Client: My target is a bacterial cupin domain-containing protein: MKILAEAAQETPVVTPEGAERRVLSYGPGLMLVEFTFKPGIVAPMHSHPHEQVGYIVSGALELTMDGHGTTRLGAGGSYYVPPGTMHGVTILEPTVLVDAFTPVRDDFLG

My starting binder is a nanobody: QVQLQESGGGLVQPGGSLRLSCAASGFTFSDYFMYWVRQAPEKGLEWVSTINQDGKIKYYKESVKGRFTVSRDNAKNTLYLQMNSLKPEDAAQYYCATYDGDGPLGSPLYRGQGTQVTVSS

The two are predicted to dock like this:
Amino acid sequence: MKILAEAAQETPVVTPEGAERRVLSYGPGLMLVEFTFKPGIVAPMHSHPHEQVGYIVSGALELTMDGHGTTRLGAGGSYYVPPGTMHGVTILEPTVLVDAFTPVRDDFLG
Amino acid sequence: QVQLQESGGGLVQPGGSLRLSCAASGFTFSDYFMYWVRQAPEKGLEWVSTINQDGKIKYYKESVKGRFTVSRDNAKNTLYLQMNSLKPEDAAQYYCATYDGDGPLGSPLYRGQGTQVTVSS
């Protein structure tokens, strides 16, 4: 687990889609992650068992989610992804967002 | 080990059609979401389509919706992309792909060598 983190001190992992991922604080059942995106990056439609809430620090994206269509969100925007719900994003501007997951995304811990 | 091999690319005129195939081996194909992605020269990897494990749920990038159809045959371990009404902007190296884990932004992406689609008059 990691009780305290500063994003500026974390070495990012570059994802296959080209995003930068920084795992921040986490415990046994809750994880906070920062993502940084260039415009045009796409996280394709997918699902996972984790619940997810997100908050857009800066930038803009389009979120597509089954049952809710496609919505444009900017800074201050927030989203909730229920377990197993198909979702995807397209990044419109340089964007920073944070996501919280429960349970912990083990695939992010290497 | 995951192996994916794309085929079916070629040169077509605008408005033409191609059918891409992807032979999969080294994993239980029917347990995985499959994806088509493409890459044009000096550009990033672009998502095209997603298909779930049994093939009943399909998603498309908006610019290809209505023109491209993804499908899979789990008995043959094969993924397909039918591309109709091709446009010059569809020209790219096309890859079939899957994630080892819980999907985009976290899991490694496996893809094949790709197959080239060229659209020119």

Where do they meet?

Consultant: The nanobody's CDR3 lies against target Glu17, Arg21, Phe35, Phe37 and Ala43, while CDR1, CDR2 and framework Trp47 cover the area around target Pro44, Met45 and Met86. Numbering runs sequentially along each chain, not by an antibody scheme. All structures and effects on binding here come from computation, with nothing measured in a laboratory.

Client: What does changing binder Tyr35 to Val do?

Consultant: This CDR1 tyrosine rests against target Pro44. The substitution is predicted to be strongly deleterious. No reliable binding pose emerges, perhaps because valine is too short to replace the ring against the proline.

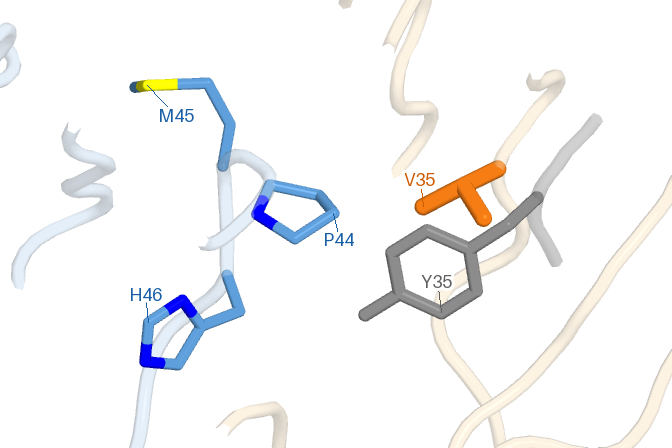
Tyr35 to Val, with the old side chain gray, the new one orange, and target Pro44, Met45 and His46 blue. The close-ups each come from a single predicted structure, whose polar contacts are dashed; the text follows the consensus of the predictions, so the two can differ.

Client: And binder Gly103 to Ser?

Consultant: Gly103, in CDR3, only grazes target His46. Predicted affinity falls, and the binder's placement becomes uncertain. The loop may need glycine's small size or backbone freedom.

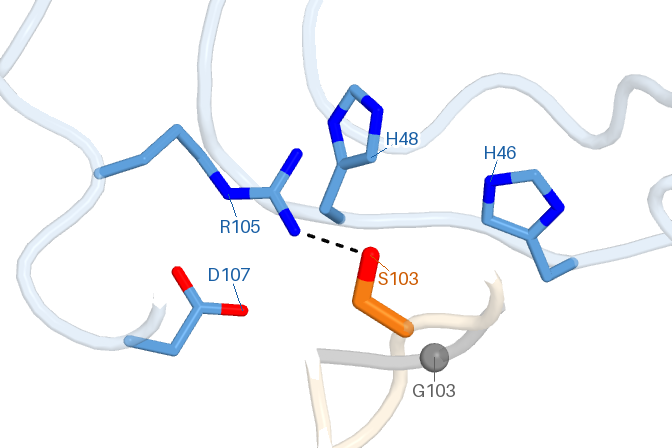
Gly103 to Ser, with target His46, His48, Arg105 and Asp107.

Client: What about binder Phe33 to Glu?

Consultant: Phe33, in CDR1, leans on target Met86. Predicted affinity rises sharply, making this candidate the running best. Glu33 keeps that contact, reaches target His46, and hydrogen-bonds to the backbone and side chain of target Ser47. It probably satisfies polar groups that a phenyl ring cannot.

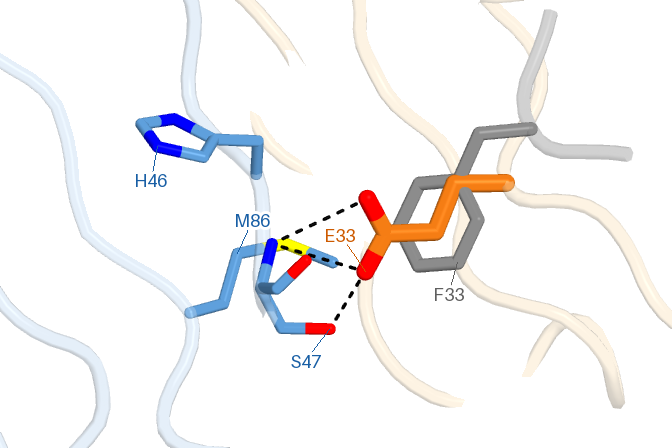
Phe33 to Glu, with target His46, Ser47 and Met86.

Client: With Glu33 in place, how does binder Tyr99 to Ala fare?

Consultant: Tyr99, in CDR3, hydrogen-bonds to target Glu17. Alanine is expected to reduce affinity greatly. There is no dependable pose, which suggests that the tyrosine helps anchor the loop.

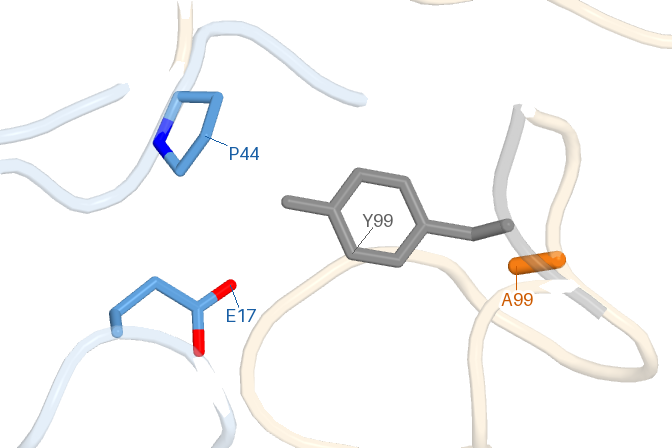
Tyr99 to Ala, with target Glu17 and Pro44.

Client: Suppose we change binder Leu105 to Arg?

Consultant: This CDR3 leucine nestles against target Glu17, Phe35, Phe37 and Ala43, while its backbone hydrogen-bonds to Glu17 and Arg21. Predicted affinity falls steeply, with no trustworthy pose. A long, charged side chain probably suits this largely hydrophobic pocket poorly.

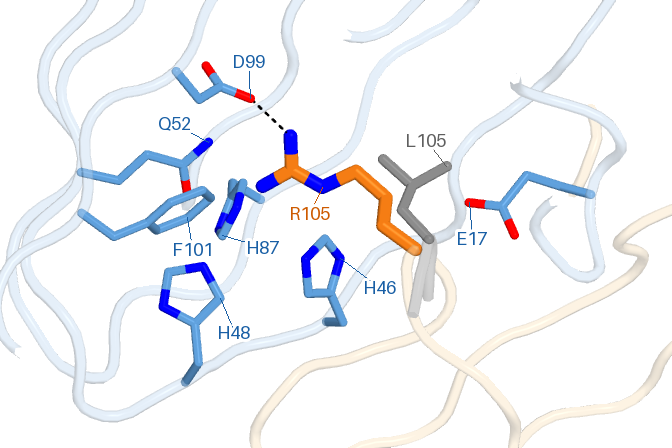
Leu105 to Arg, with target residues including Glu17, His46, His48 and Phe101.

Client: And binder Asp102 to Asn?

Consultant: Asp102, in CDR3, touches target His50, makes a backbone hydrogen bond to target Arg105, and sits near the like charge of target Asp107. The substitution is predicted to be neutral, so Asp102 stays. Asn102 touches target His48 and hydrogen-bonds to Asp107; relief from repulsion may be offset by losing the old contacts.

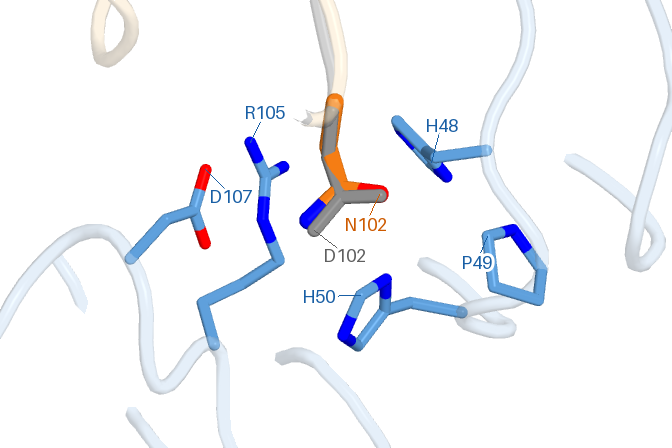
Asp102 to Asn, with target His48, His50, Arg105 and Asp107.

Client: What if the binder combines Tyr99 to Arg, Pro104 to Asp and Gly106 to Ala?

Consultant: In CDR3, Tyr99 bonds to target Glu17, Pro104 contacts target Glu17, Pro44 and His46, and Gly106 skims target Arg21, Asp107 and Phe108. The combination is predicted to be highly deleterious. It yields no convincing pose, and no single substitution can be blamed.

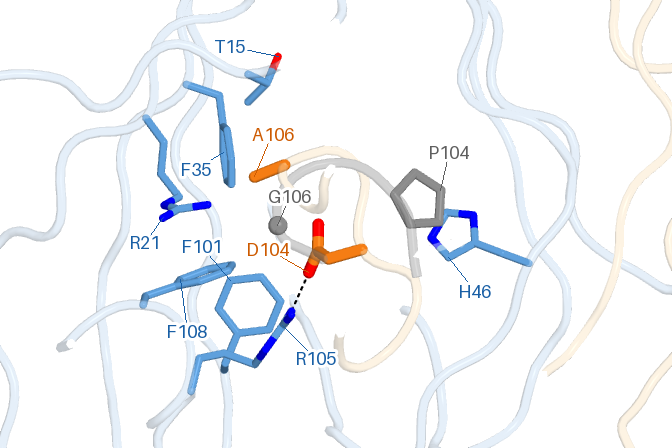
Pro104 to Asp and Gly106 to Ala, with target residues including Arg21, His46 and Phe108.

Client: How about binder Pro104 to Ile alone?

Consultant: The proline lies against target Glu17, Pro44 and His46. Predicted affinity falls a long way, leaving the complex unresolved. Proline's compact, rigid ring may hold CDR3 in a shape that fits.

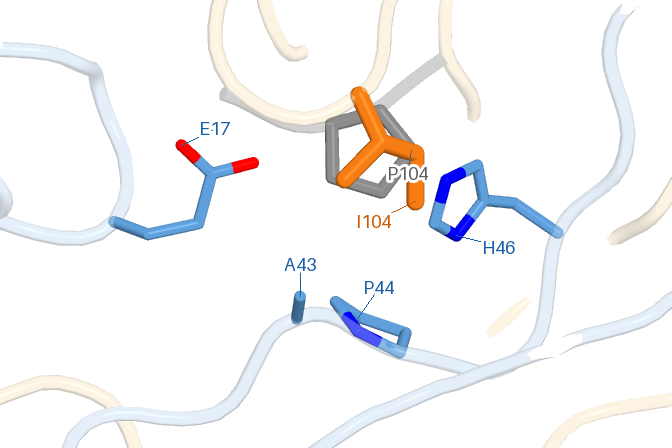
Pro104 to Ile, with target Glu17, Ala43, Pro44 and His46.

Client: And binder Leu105 to Asp?

Consultant: Leucine occupies the pocket at target Phe35, Phe37 and Ala43. Aspartate is expected to reduce affinity severely. It gains a salt bridge with target Arg105 and a hydrogen bond to target His46, but loses Phe37, Ala43 and Glu17. The new bonds probably cannot repay burying a charge and giving up hydrophobic packing.

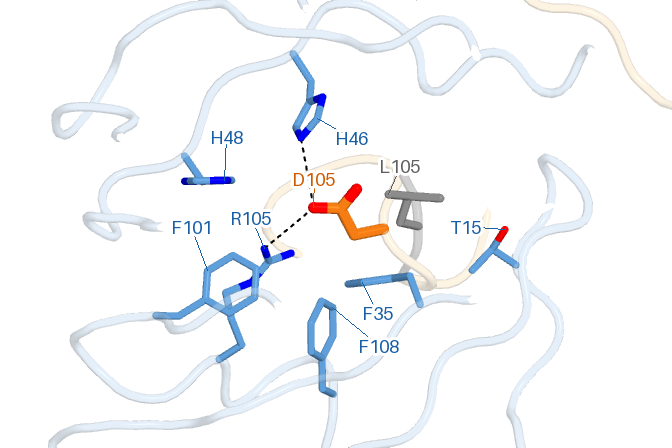
Leu105 to Asp, with target residues including Phe35, His46, Arg105 and Phe108.

Client: What about binder Leu105 to Thr?

Consultant: Leucine supplies both pocket packing and backbone bonds to target Glu17 and Arg21. Predicted affinity falls, though less than with aspartate. Threonine keeps both bonds but packs only against target Phe35, so it likely underfills the pocket.

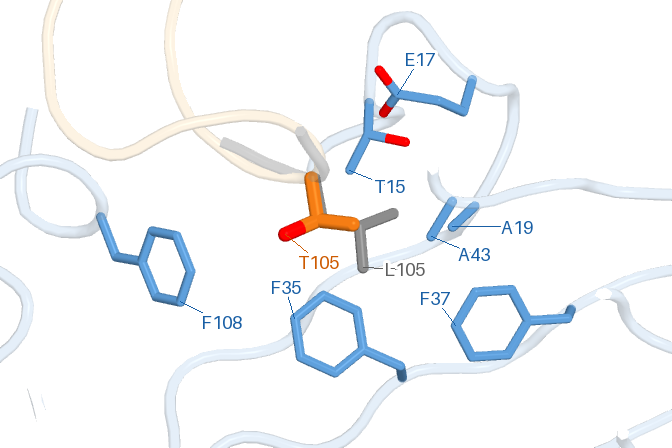
Leu105 to Thr, with target residues including Glu17, Phe35, Phe37 and Ala43.

Client: What happens with binder Ser107 to Gly?

Consultant: This CDR3 serine hydrogen-bonds to target Asp107. The substitution is predicted to be beneficial and joins Glu33 in the running best. The bond goes, but binder Tyr99 now packs against target Pro16 and Glu17, and binder Leu105 reaches target Thr15. Glycine may let the loop settle more snugly.

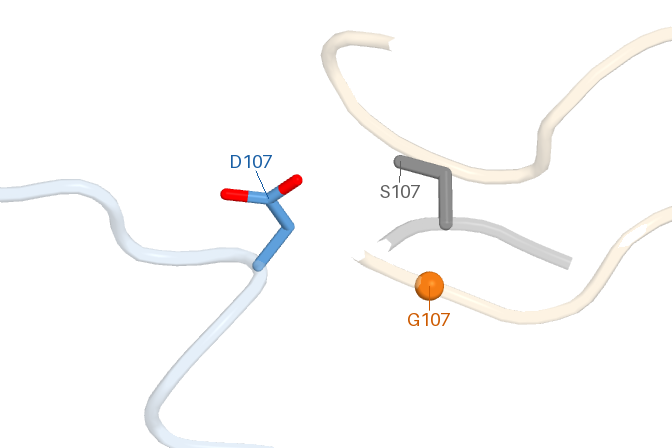
Ser107 to Gly, with target Asp107.

Client: How do binder Ile57 to Tyr, Asp102 to Gly and Pro104 to Val fare together?

Consultant: Ile57, in CDR2, touches target Met86; Asp102 meets target His50, Arg105 and Asp107; Pro104 contacts target Pro44 and His46. Predicted affinity falls sharply. Tyr57 merely brushes target Asp66, and Gly102 retains only its backbone bond to Arg105, although Val104 keeps proline's contacts and adds target Ala43. Lost packing or a looser loop could be responsible.

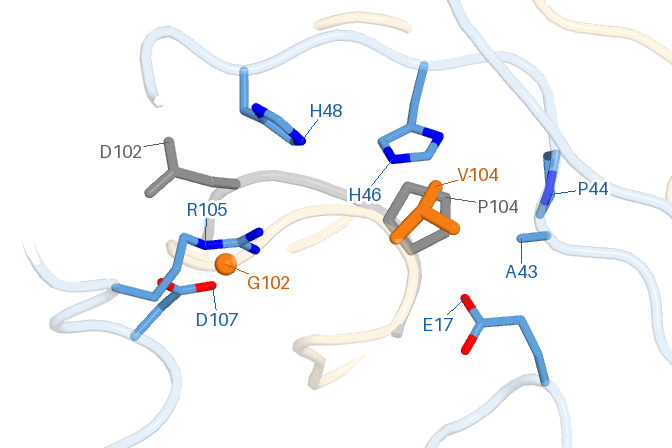
Pro104 to Val and Asp102 to Gly, with target residues including Ala43, Pro44, His46 and Arg105.

Client: And binder Glu33 to His?

Consultant: Glu33 touches target His46 and bonds to the side chain and backbone of target Ser47. Histidine is expected to reduce affinity. It touches target Met86 and still bonds to Ser47, but loses the backbone bond and the His46 contact, suggesting that those matter more.

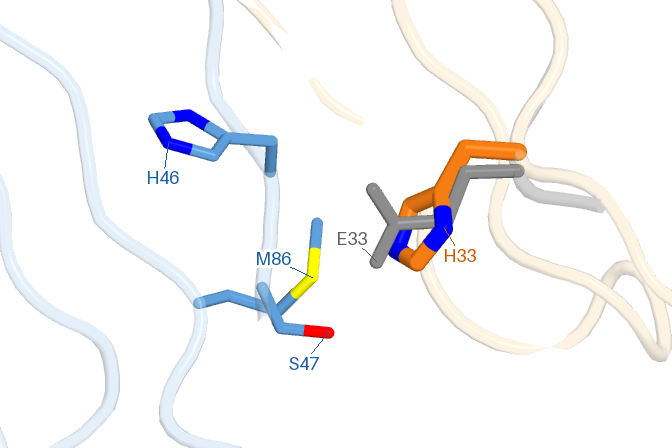
Glu33 to His, with target His46, Ser47 and Met86.

Client: What about binder Tyr99 to His, Asp102 to Ala and Gly103 to Glu?

Consultant: Tyr99 engages target Pro16 and Glu17, Asp102 meets target His50, Arg105 and Asp107, and Gly103 grazes target His46 and Arg105. The set is predicted to be strongly deleterious, with no settled pose. That fits the earlier single substitutions at 99 and 103, though the contributions cannot be separated.

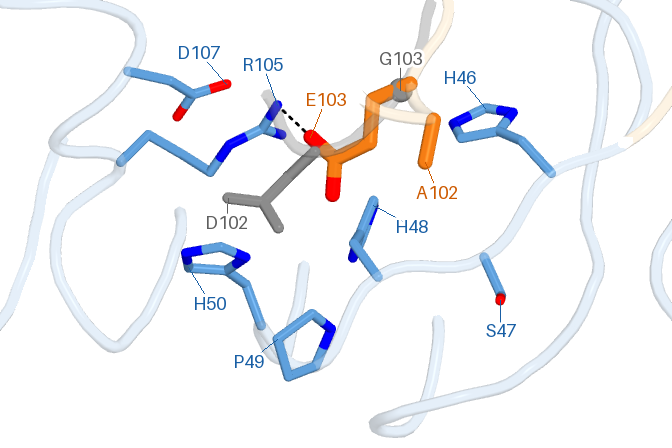
Gly103 to Glu and Asp102 to Ala, with target residues including His46, His50, Arg105 and Asp107.

Client: And binder Asp102 to Arg, Pro104 to Tyr and Leu105 to Ser?

Consultant: The original residues span the target from His50, past Pro44 and His46, to the phenylalanine pocket. Predicted affinity falls heavily, and the binder cannot be placed with confidence. Losing both proline's shape and leucine's packing is a plausible cause.

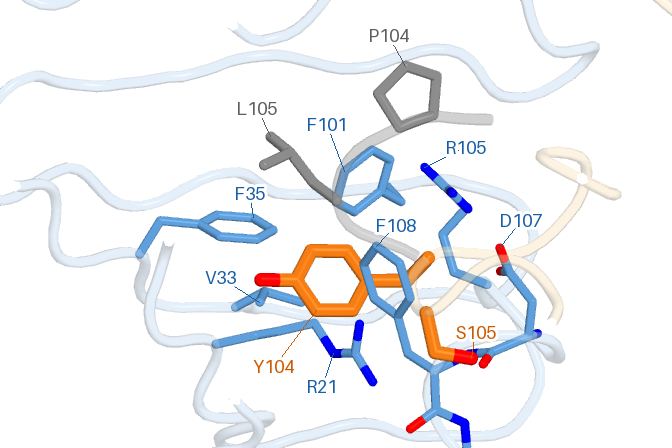
Leu105 to Ser and Pro104 to Tyr, laid onto the earlier design's pose, with target residues including Arg21, Phe35 and Phe108.

Client: How does binder Tyr99 to Gln compare?

Consultant: Tyrosine lies against target Pro16 and Glu17 and hydrogen-bonds to the latter. Glutamine is expected to reduce affinity greatly, and gives no reliable pose. Since it can also donate hydrogen bonds, the ring's reach and packing probably count too.

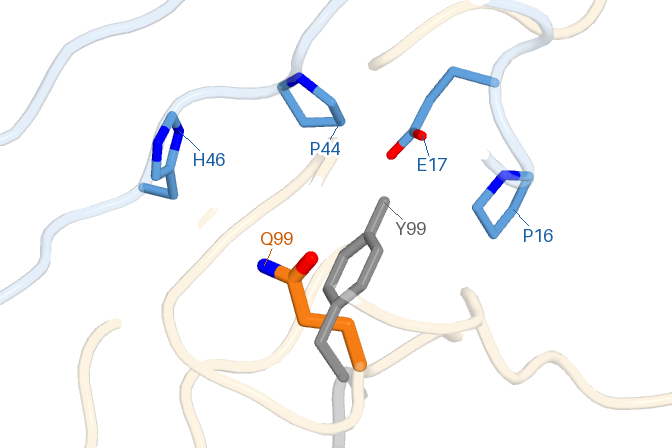
Tyr99 to Gln, with target Pro16, Glu17, Pro44 and His46.

Client: And binder Leu105 to Tyr?

Consultant: Leucine now touches target Thr15, Glu17, Phe35, Phe37 and Ala43. Tyrosine is predicted to be highly deleterious. It keeps the backbone bonds and most of the packing, even adding target Ala19 and Phe108, so the contacts do not explain the result. Crowding is one possibility.

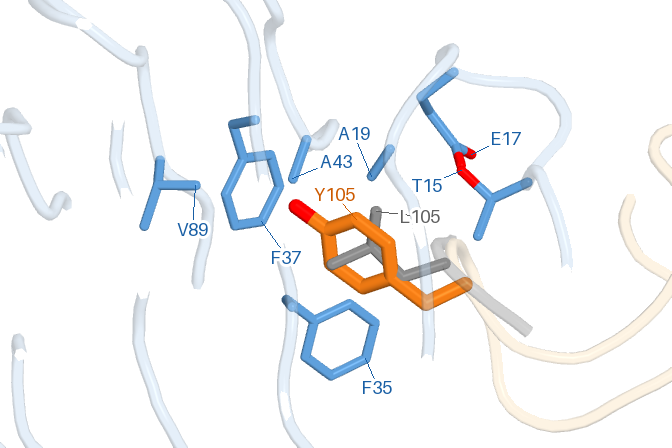
Leu105 to Tyr, with target residues including Thr15, Ala19, Phe35 and Phe37.

Client: What of binder Ile57 to Phe, Gly103 to Arg and Leu105 to Phe?

Consultant: Ile57 touches target Met86, Gly103 skims target His46 and Arg105, and Leu105 fills the pocket. Predicted affinity falls steeply for this candidate, with no clear pose. All three side chains grow, so excess bulk somewhere may be the cause.

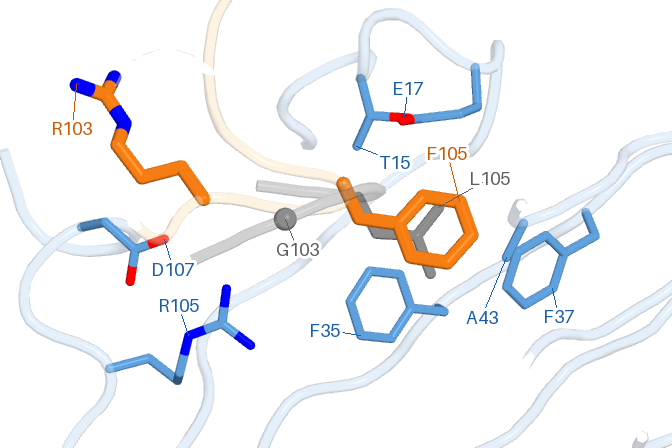
Leu105 to Phe and Gly103 to Arg, with target residues including Phe35, Phe37, Arg105 and Asp107.

Client: And binder Glu33 to Gln, Ile57 to Lys and Asp102 to Gln?

Consultant: Glu33 engages target His46 and Ser47, Ile57 touches target Met86, and Asp102 lies against target His50 near Asp107. Together the substitutions are expected to enhance affinity, giving a new running best. Gln33 keeps the bond to Ser47's backbone, Lys57 forms a salt bridge with target Asp66, and Gln102 packs against His50 and Asp107 without repulsion. Better charge matching is the likely reason, but no one substitution can take the credit.

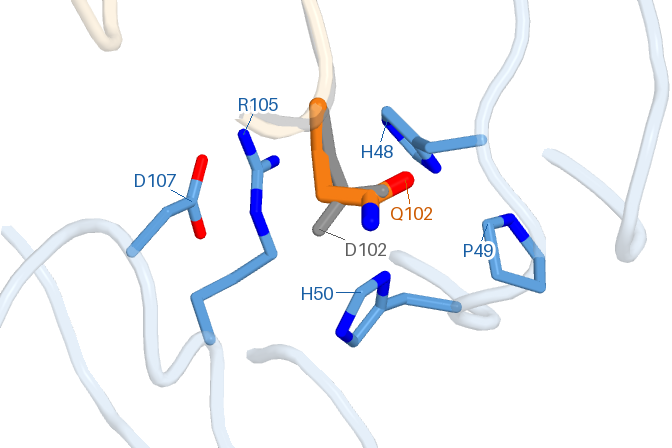
Asp102 to Gln, with target His48, His50, Arg105 and Asp107.

Client: Which candidate is best overall?

Consultant: The one carrying Phe33 to Gln, Ile57 to Lys, Asp102 to Gln and Ser107 to Gly. Its predicted affinity is far above the start's, and its interface is modelled with confidence. Its sequence is: QVQLQESGGGLVQPGGSLRLSCAASGFTFSDYQMYWVRQAPEKGLEWVSTINQDGKKKYYKESVKGRFTVSRDNAKNTLYLQMNSLKPEDAAQYYCATYDGQGPLGGPLYRGQGTQVTVSS

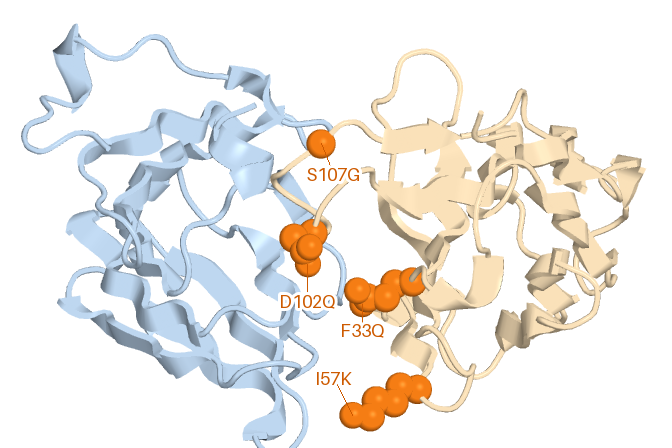
The whole final complex, with the target pale blue, the binder pale orange and the side chains that differ from the start as orange spheres.

Client: So what does this target want from a binder?

Consultant: The predictions favor a CDR3 with Tyr99 against target Pro16 and Glu17, Gly103 and Pro104 shaping the loop, and Leu105 in the pocket at target Phe35 and Phe37. They also favor keeping binder Tyr35 on target Pro44. Binder Trp47, Thr50 and Tyr59 contact target Met45, though no candidate tests them.

Around that core, they favor Glu or Gln at binder position 33 to bond with the backbone of target Ser47, and glycine at binder position 107. As part of a combination, they favor lysine at 57 facing target Asp66 and a neutral amide at 102 beside target Asp107. They argue against replacing Tyr35, Tyr99 or Pro104, adding a side chain at 103, or putting a charged, smaller or aromatic residue at binder position 105.